# Binder substitutions against adenylylsulfate kinase

The binder covers a surface of adenylylsulfate kinase made of short helices and loops, where several arginines and acidic residues lie beside a small nonpolar patch. The starting design is a helical minibinder of 83 residues.

Target sequence: MIVVICGPPGAGKTSIATRLRQALVLEYPTHTISLFHSDDYSRRTYERLYEEVRETGCDEIAIVDGTFYRRRWQTRFRSLSDVRVRFVYVTASLETCLARNRARAEADRIDEQGVHVVYREFSEPAADVRIDTDECSVSEAVERVVAAVRTWM

Starting binder: MSSEEAKKIAKKQLKILKRKAKENKEYKEVLEEIDEKAKEYGFSPSQALYLAFLKTFELADLTDDEEIRNVPGAIELNKRLKR

Computed backbone of the complex, before any changes:
Amino acid sequence: MIVVICGPPGAGKTSIATRLRQALVLEYPTHTISLFHSDDYSRRTYERLYEEVRETGCDEIAIVDGTFYRRRWQTRFRSLSDVRVRFVYVTASLETCLARNRARAEADRIDEQGVHVVYREFSEPAADVRIDTDECSVSEAVERVVAAVRTWM
Amino acid sequence: MSSEEAKKIAKKQLKILKRKAKENKEYKEVLEEIDEKAKEYGFSPSQALYLAFLKTFELADLTDDEEIRNVPGAIELNKRLKR
Repeated sequence: MIVVICGPPGAGKTSIATRLRQALVLEYPTHTISLFHSDDYSRRTYERLYEEVRETGCDEIAIVDGTFYRRRWQTRFRSLSDVRVRFVYVTASLETCLARNRARAEADRIDEQGVHVVYREFSEPAADVRIDTDECSVSEAVERVVAAVRTWM
Repeated sequence: MSSEEAKKIAKKQLKILKRKAKENKEYKEVLEEIDEKAKEYGFSPSQALYLAFLKTFELADLTDDEEIRNVPGAIELNKRLKR
């Protein structure tokens, strides 16, 4: 199974994906639980993420953390026929995303005008689970995603 | 990376895009898309530069354009915008 954690920058994707991996390792001890971050790639990010996970087996859960802000990247992952793909859309208000960016260490902080542009360019997917981190904690979000994974297994 | 640094990177890439768009239809289409979306969204000049960066870097990634990708600081800026 492939679980895509997607949404605008600053929405809480990486925190949710990291804790989800930890929770799934405990819940599915006979499965291989892998986590792939778009941030780990410097070129052809979504092509390389696709190549990493396209052959995910039935005893594997691959978690993919990335914005997926282009519809074509979302569509390409959905087109995989031999593996189940599920989309978890993680969002927050633009104001919350800006506030979280301001709270980052200087080395990780981006220009707020860049946050506006990426947020506006984001193509919301048809998601299997929708998480709004304005409305729930990361812990609550992880519990909801784990519950959804149980129904997909 | 400062806001001024990021805008310099975007301007360098946009200059390359404009030059290549004279002889390449795909590059010209991306340049036109940048202008159309910036108007549609009502972006400021600074926001339009960030839009240009995103679309130009994406095009370079698809076409394996090393001149655009290897603009100093471009890879780091792309990573930061997509975190």

All structures and changes in binding described here are computed, and none is measured. Each step alters the parent, meaning the best design so far, and substitutions are always in the binder.

## Step 1: tyrosine in place of Ser44, asparagine in place of Leu51

Ser44, in a loop, only grazes target Gln113, while Leu51 in helix 3 rests on target Val117 and Glu121. The pair is predicted to be severely damaging, and no reliable pose emerges. Polar asparagine may suit the valine poorly, or tyrosine may crowd the loop; the two effects cannot be separated.

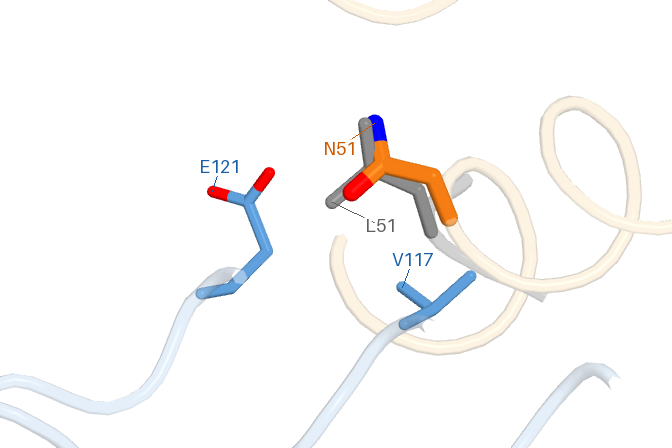
Asparagine in place of Leu51 near target Val117 and Glu121, with the old side chain gray, the new one orange and the target blue. Dashes in these pictures mark polar contacts in a single prediction; the text counts only contacts that most of the models share.

## Step 2: arginine in place of Lys37, isoleucine in place of Leu81

Lys37 in helix 2 forms a salt bridge with target Glu121, and Leu81 in helix 5 lies against target Gly114. This variant is predicted to bind more weakly. Arginine keeps the bridge, whereas isoleucine only brushes target Pro9, Ile110 and Val118. Looser packing could be responsible, but neither substitution is tested alone.

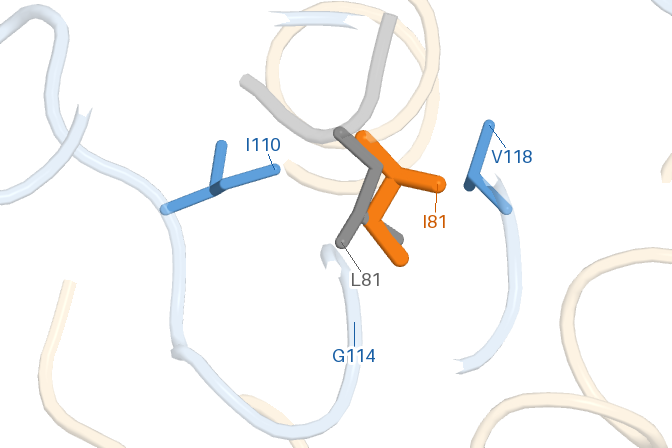
Isoleucine in place of Leu81, with target Ile110, Gly114 and Val118.

## Step 3: serine in place of Glu58

From helix 3, Glu58 forms salt bridges with target Arg70 and Arg72. With serine, predicted binding is far weaker and the pose is uncertain. A short, neutral side chain presumably cannot replace a carboxylate that engages both arginines.

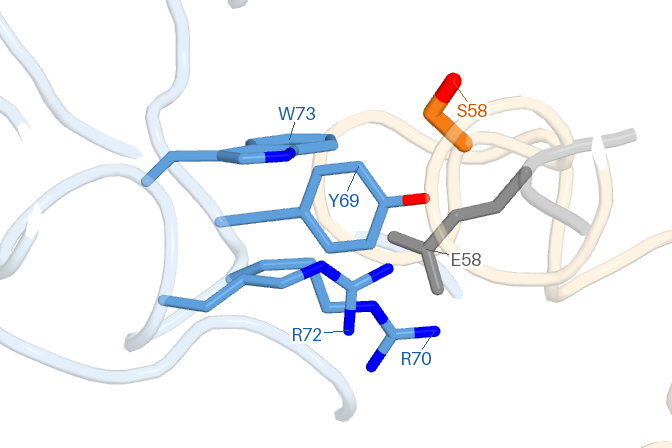
Serine in place of Glu58, overlaid on the parent's pose, with target Tyr69, Arg70, Arg72 and Trp73.

## Step 4: alanine in place of Ser3

Ser3 in helix 1 hydrogen-bonds to target Asp111. Alanine is predicted to be tolerated, with no clear gain, so the parent stays. It still touches Asp111, and the lost hydrogen bond seems to matter little.

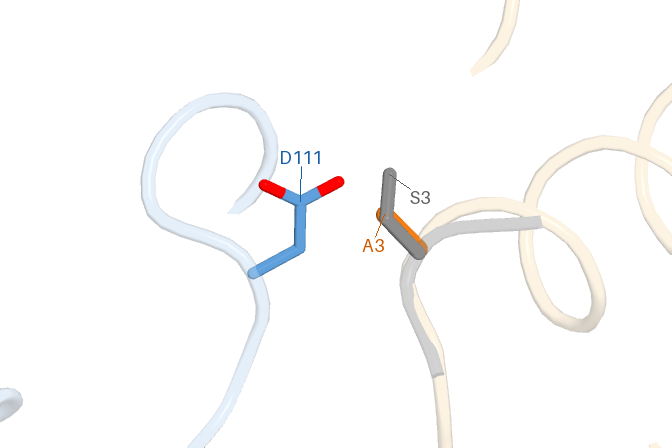
Alanine in place of Ser3, beside target Asp111.

## Step 5: asparagine in place of both Gln47 and Tyr50

Both sit in helix 3 and contact target Gln113 and Val117. Tyr50 also covers target Gly114 and hydrogen-bonds to target Asp111. The variant is predicted to bind much more weakly and cannot be placed with confidence. Two shorter side chains probably leave this target helix poorly covered, though the share of each is unknown.

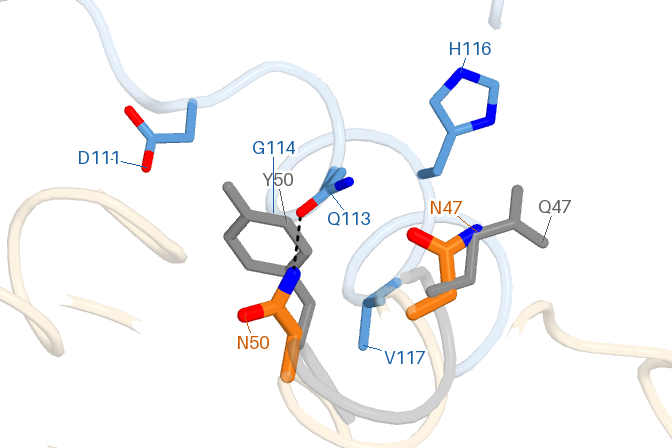
Asparagines in place of Gln47 and Tyr50, with target Asp111, Gln113, Gly114, His116 and Val117.

## Step 6: leucine in place of Lys55, tyrosine in place of Arg69

Lys55 in helix 3 pairs with target Glu121 but sits close to target Arg70. Arg69 in helix 4 presses against another positive residue, target Arg43. Together the substitutions are predicted to be advantageous, and this design becomes the parent.

Leucine makes only slight contact with Arg70, tyrosine lies against Arg43, and binder Glu33 gains a salt bridge to Arg70. Relief of two like-charge repulsions plausibly outweighs the lost lysine bridge, although this step cannot divide the credit.

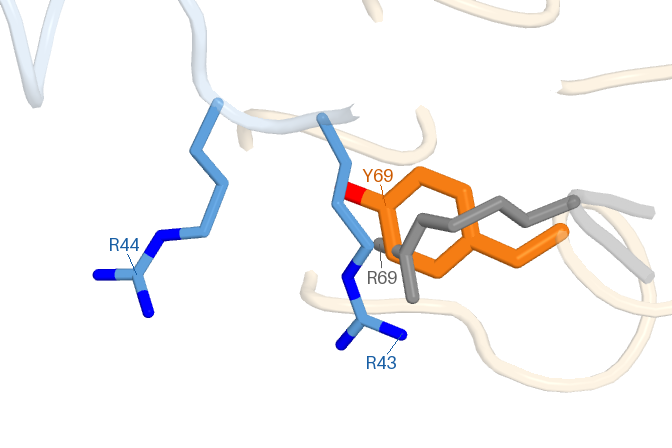
Tyrosine in place of Arg69, with target Arg43 and Arg44.

## Step 7: glutamate in place of Ile75

Ile75 in helix 5 rests on target Ser42. The glutamate variant is predicted to bind more tightly and is carried forward. It keeps that contact, adding a hydrogen bond to Ser42 and a salt bridge to target Arg43. This polar, positive loop likely favors a carboxylate over a hydrocarbon.

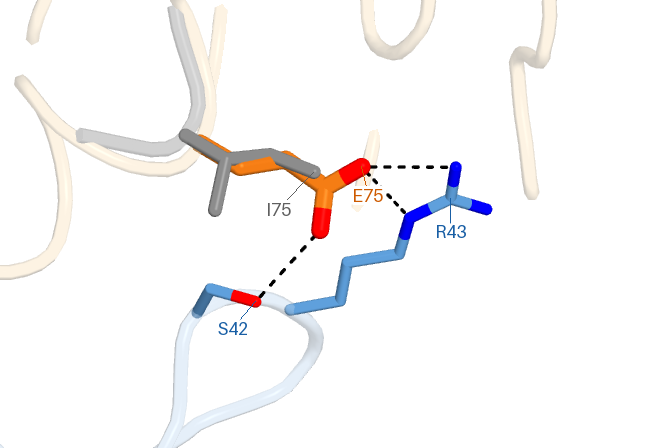
Glutamate in place of Ile75, with target Ser42 and Arg43.

## Step 8: phenylalanine in place of Leu54

Leu54 in helix 3 touches target Val118. Predicted binding is essentially unchanged, and leucine stays. The ring also reaches target Gly114 and Val117, but binder Leu81 loses its contact with Gly114, so coverage may simply be redistributed.

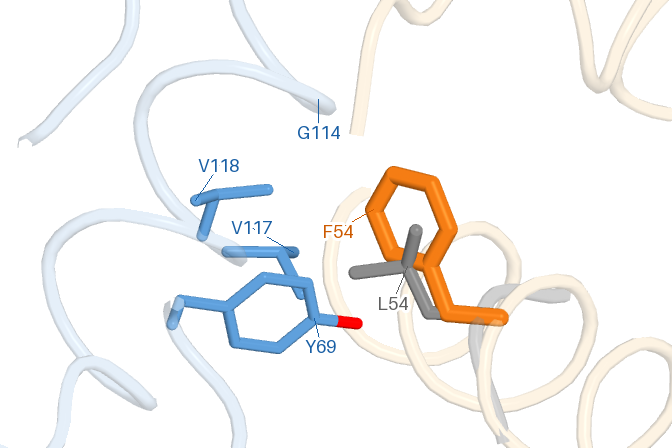
Phenylalanine in place of Leu54, with target Tyr69, Gly114, Val117 and Val118.

## Step 9: phenylalanine in place of Leu55

The leucine from step 6 scarcely reaches target Arg70. Phenylalanine is predicted to be advantageous and joins the parent. Its ring lies against both Arg70 and target Glu121, probably filling the space between them without restoring lysine's positive charge. Binder Arg83 also gains backbone hydrogen bonds to target Tyr46 and Thr67.

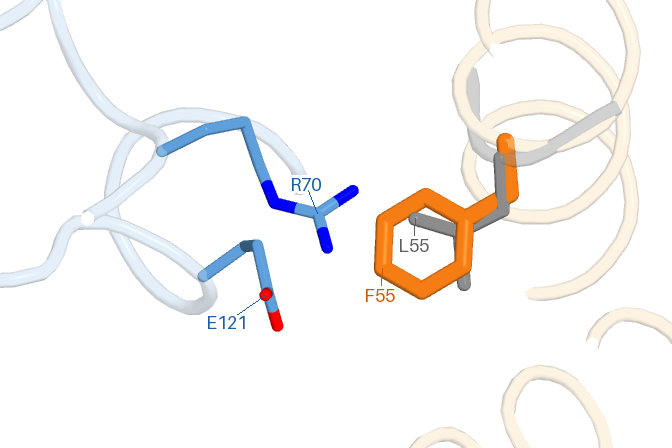
Phenylalanine in place of Leu55, with target Arg70 and Glu121.

## Step 10: tryptophan in place of Tyr69

Binder Tyr69 lies against target Arg43. The variant is predicted to bind about as well as the parent, which is retained. Tryptophan extends to target Arg44 too, but either neutral aromatic ring appears sufficient here.

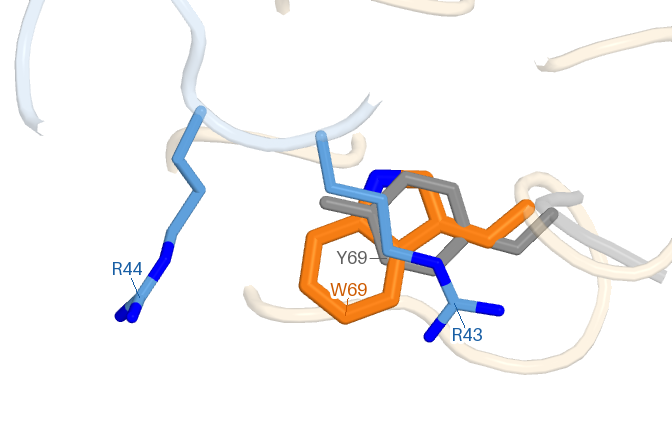
Tryptophan in place of binder Tyr69, with target Arg43 and Arg44.

## Step 11: tyrosine in place of Phe57

Phe57 in helix 3 contacts target Ser42. The substitution is predicted to be neutral and is not kept. The hydroxyl bonds to the Ser42 backbone, while binder Arg83 loses the backbone bonds from step 9, possibly offsetting the gain.

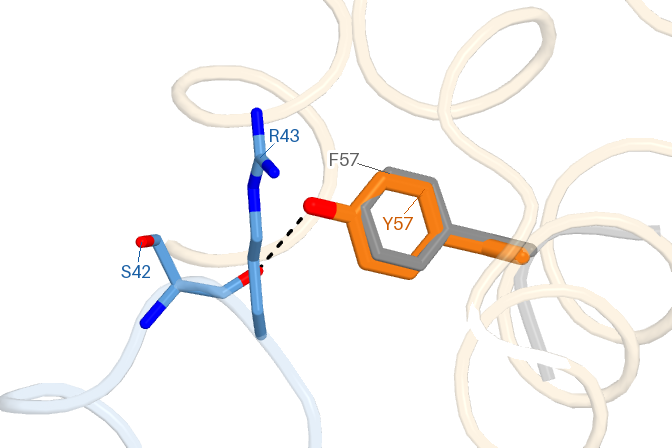
Tyrosine in place of Phe57, with target Ser42 and Arg43.

## Step 12: alanine in place of Ser46, glutamate in place of Leu81

In this parent, Ser46 in helix 3 only skims target Gln113, and Leu81 skims target Ile110 and Gly114. The pair is predicted to be tolerated, without displacing the parent. Alanine settles against Gln113 and glutamate against Ile110, while binder Gln47 and Tyr50 lose their hydrogen bonds to the target. Gains and losses may cancel.

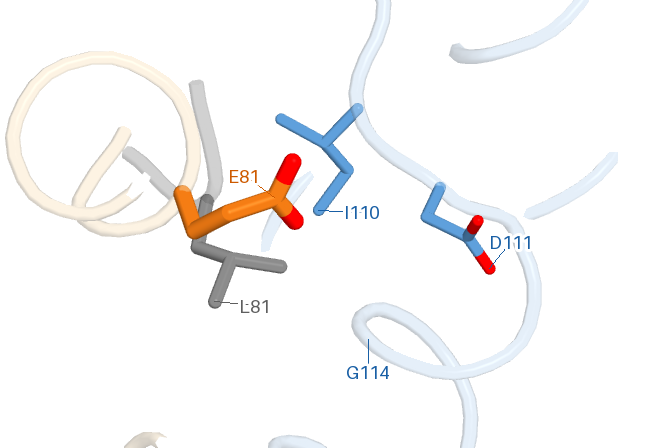
Glutamate in place of Leu81, with target Ile110, Asp111 and Gly114.

## Step 13: histidine in place of Arg80

Arg80 in helix 5 hydrogen-bonds to the backbone of target Glu106, Ala107 and Arg109. Histidine leaves predicted binding about the same, and the parent stands. It makes only glancing contact with target Ala107 and Ile110. The contacts do not explain why losing those bonds costs so little.

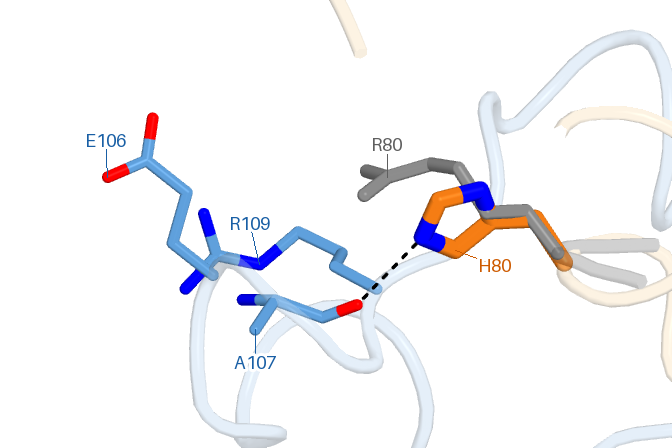
Histidine in place of Arg80, with target Glu106, Ala107 and Arg109.

## Step 14: lysine in place of Tyr69

The parent's tyrosine in helix 4 rests on target Arg43. With lysine, the design is predicted to bind more weakly. Contact persists, but a positive charge again sits beside Arg43. Repulsion is the likely cost, suggesting that removing binder Arg69 helped in step 6.

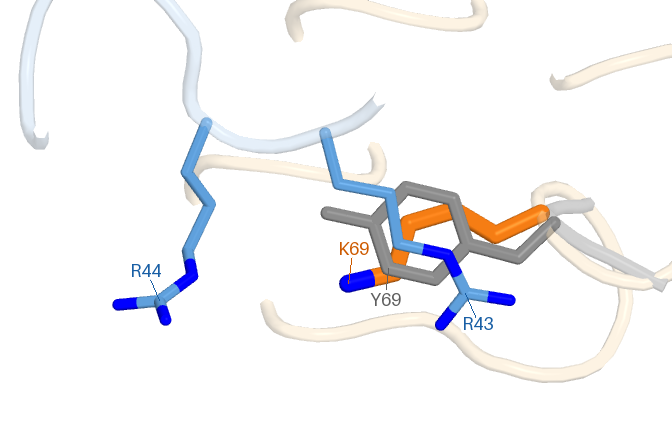
Lysine in place of binder Tyr69, with target Arg43 and Arg44.

## Step 15: glycine in place of Tyr50, glutamine in place of Glu75

Tyr50 covers target Asp111, Gln113, Gly114 and Val117, while Glu75 bonds to target Ser42 and Arg43. The combination is predicted to be damaging. Glycine retains only a faint contact with Val117, and glutamine keeps the Ser42 hydrogen bond but loses the salt bridge. Either loss could contribute, as could glycine's tendency to destabilize helices.

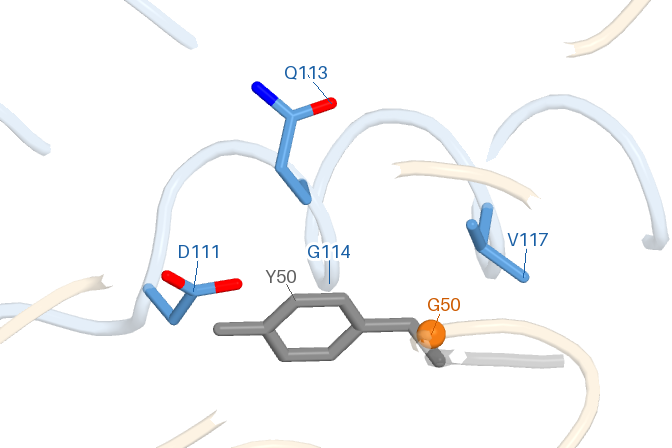
Glycine in place of Tyr50, with target Asp111, Gln113, Gly114 and Val117.

## Step 16: valine in place of Glu33

Glu33 in helix 2 forms a salt bridge with target Arg70. Little change in binding is predicted, and glutamate remains. Valine has no lasting contact with the target, so this bridge looks dispensable, perhaps because binder Glu58 already pairs with Arg70.

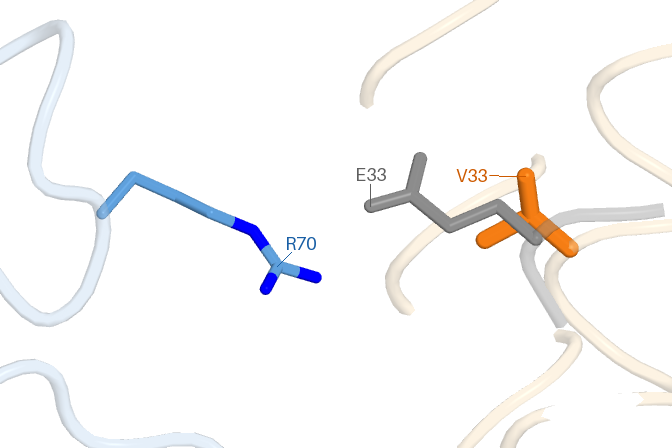
Valine in place of Glu33, with target Arg70.

## Step 17: tyrosine in place of Lys37

Lys37 pairs with target Glu121, while lying near the positive target Arg70. Tyrosine is predicted to be highly damaging. It still touches Glu121, but the salt bridge disappears, as does the hydrogen bond from binder Tyr41 to that glutamate. Leaving the carboxylate without these partners probably costs more than removing the repulsion gains.

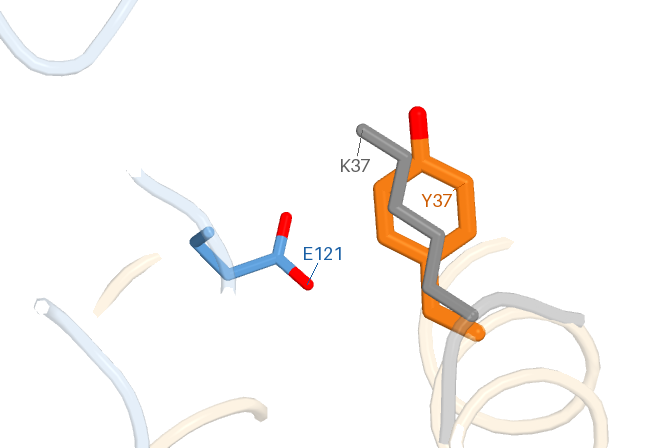
Tyrosine in place of Lys37, with target Glu121.

## Step 18: glutamine in place of Met1

Met1, at the binder's amino terminus, makes no persistent contact with the target. The substitution is predicted to make no real difference and is not adopted. Glutamine likewise stays clear of the interface.

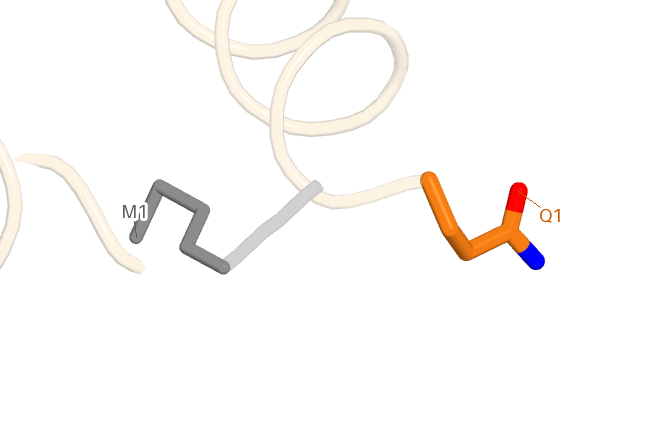
Glutamine in place of Met1, with the parent overlaid on the new pose and no target residue near enough to draw.

## Step 19: proline in place of Tyr69

Binder Tyr69 meets target Arg43 from within helix 4. The proline variant is predicted to bind far more weakly. The pose shifts, position 69 loses steady contact with the target, and binder Phe57 leaves target Ser42. Proline lacks both an aromatic face and a backbone hydrogen-bond donor, so it may distort the helix as well as uncover Arg43.

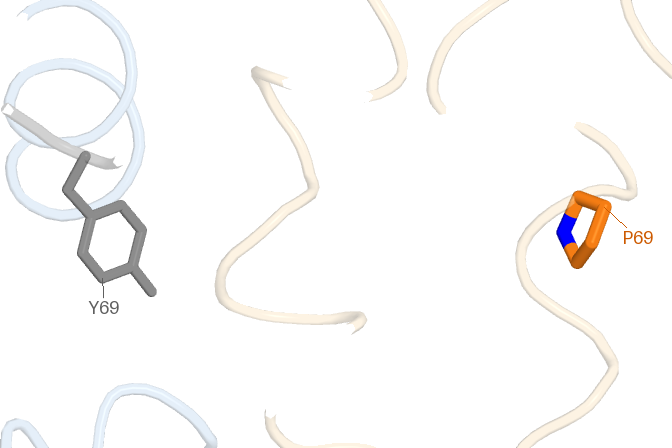
Proline in place of binder Tyr69, with the parent overlaid on the new pose and no target residue near enough to draw.

## The resulting design

The best design comes from step 9 and carries phenylalanine in place of Lys55, tyrosine in place of Arg69 and glutamate in place of Ile75. It is predicted to bind much more tightly than the starting design, with a confidently modelled interface.

Final binder: MSSEEAKKIAKKQLKILKRKAKENKEYKEVLEEIDEKAKEYGFSPSQALYLAFLFTFELADLTDDEEIYNVPGAEELNKRLKR

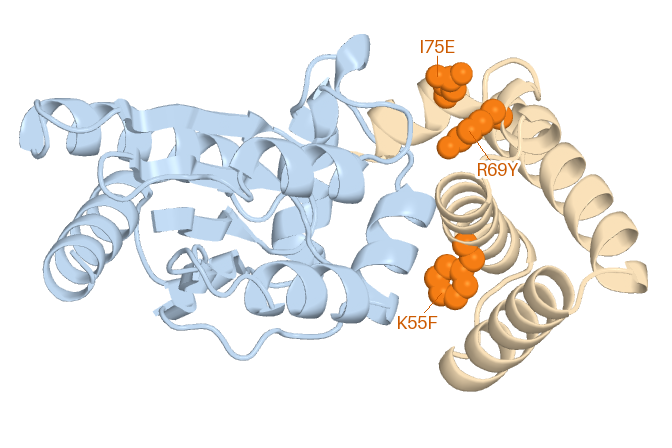
The final complex, with the target pale blue, the binder pale orange and the side chains that differ from the start as orange spheres.

## What this target wants

The predictions favor acidic and neutral aromatic side chains against the target's arginines. Target Arg70 and Arg72 call for glutamate at binder position 58, and target Ser42 and Arg43 for glutamate at 75. Tyrosine or tryptophan at 69 suits Arg43, while phenylalanine at 55 spans Arg70 and target Glu121. Positive charge is favored opposite Glu121, where binder Lys37 supplies it.

Binder Gln47, Tyr50 and Leu51 cover the target helix around Val117 and appear worth keeping, although each was changed only alongside another substitution. Binder positions 1, 3, 33, 54, 57 and 80 tolerate the replacements tried, and extra contacts alone do not ensure tighter predicted binding.

The predictions argue against positive charge beside target Arg43, proline at binder position 69, trading the charge at 37 or 58 for a neutral side chain, and shrinking the residues that cover target Val117.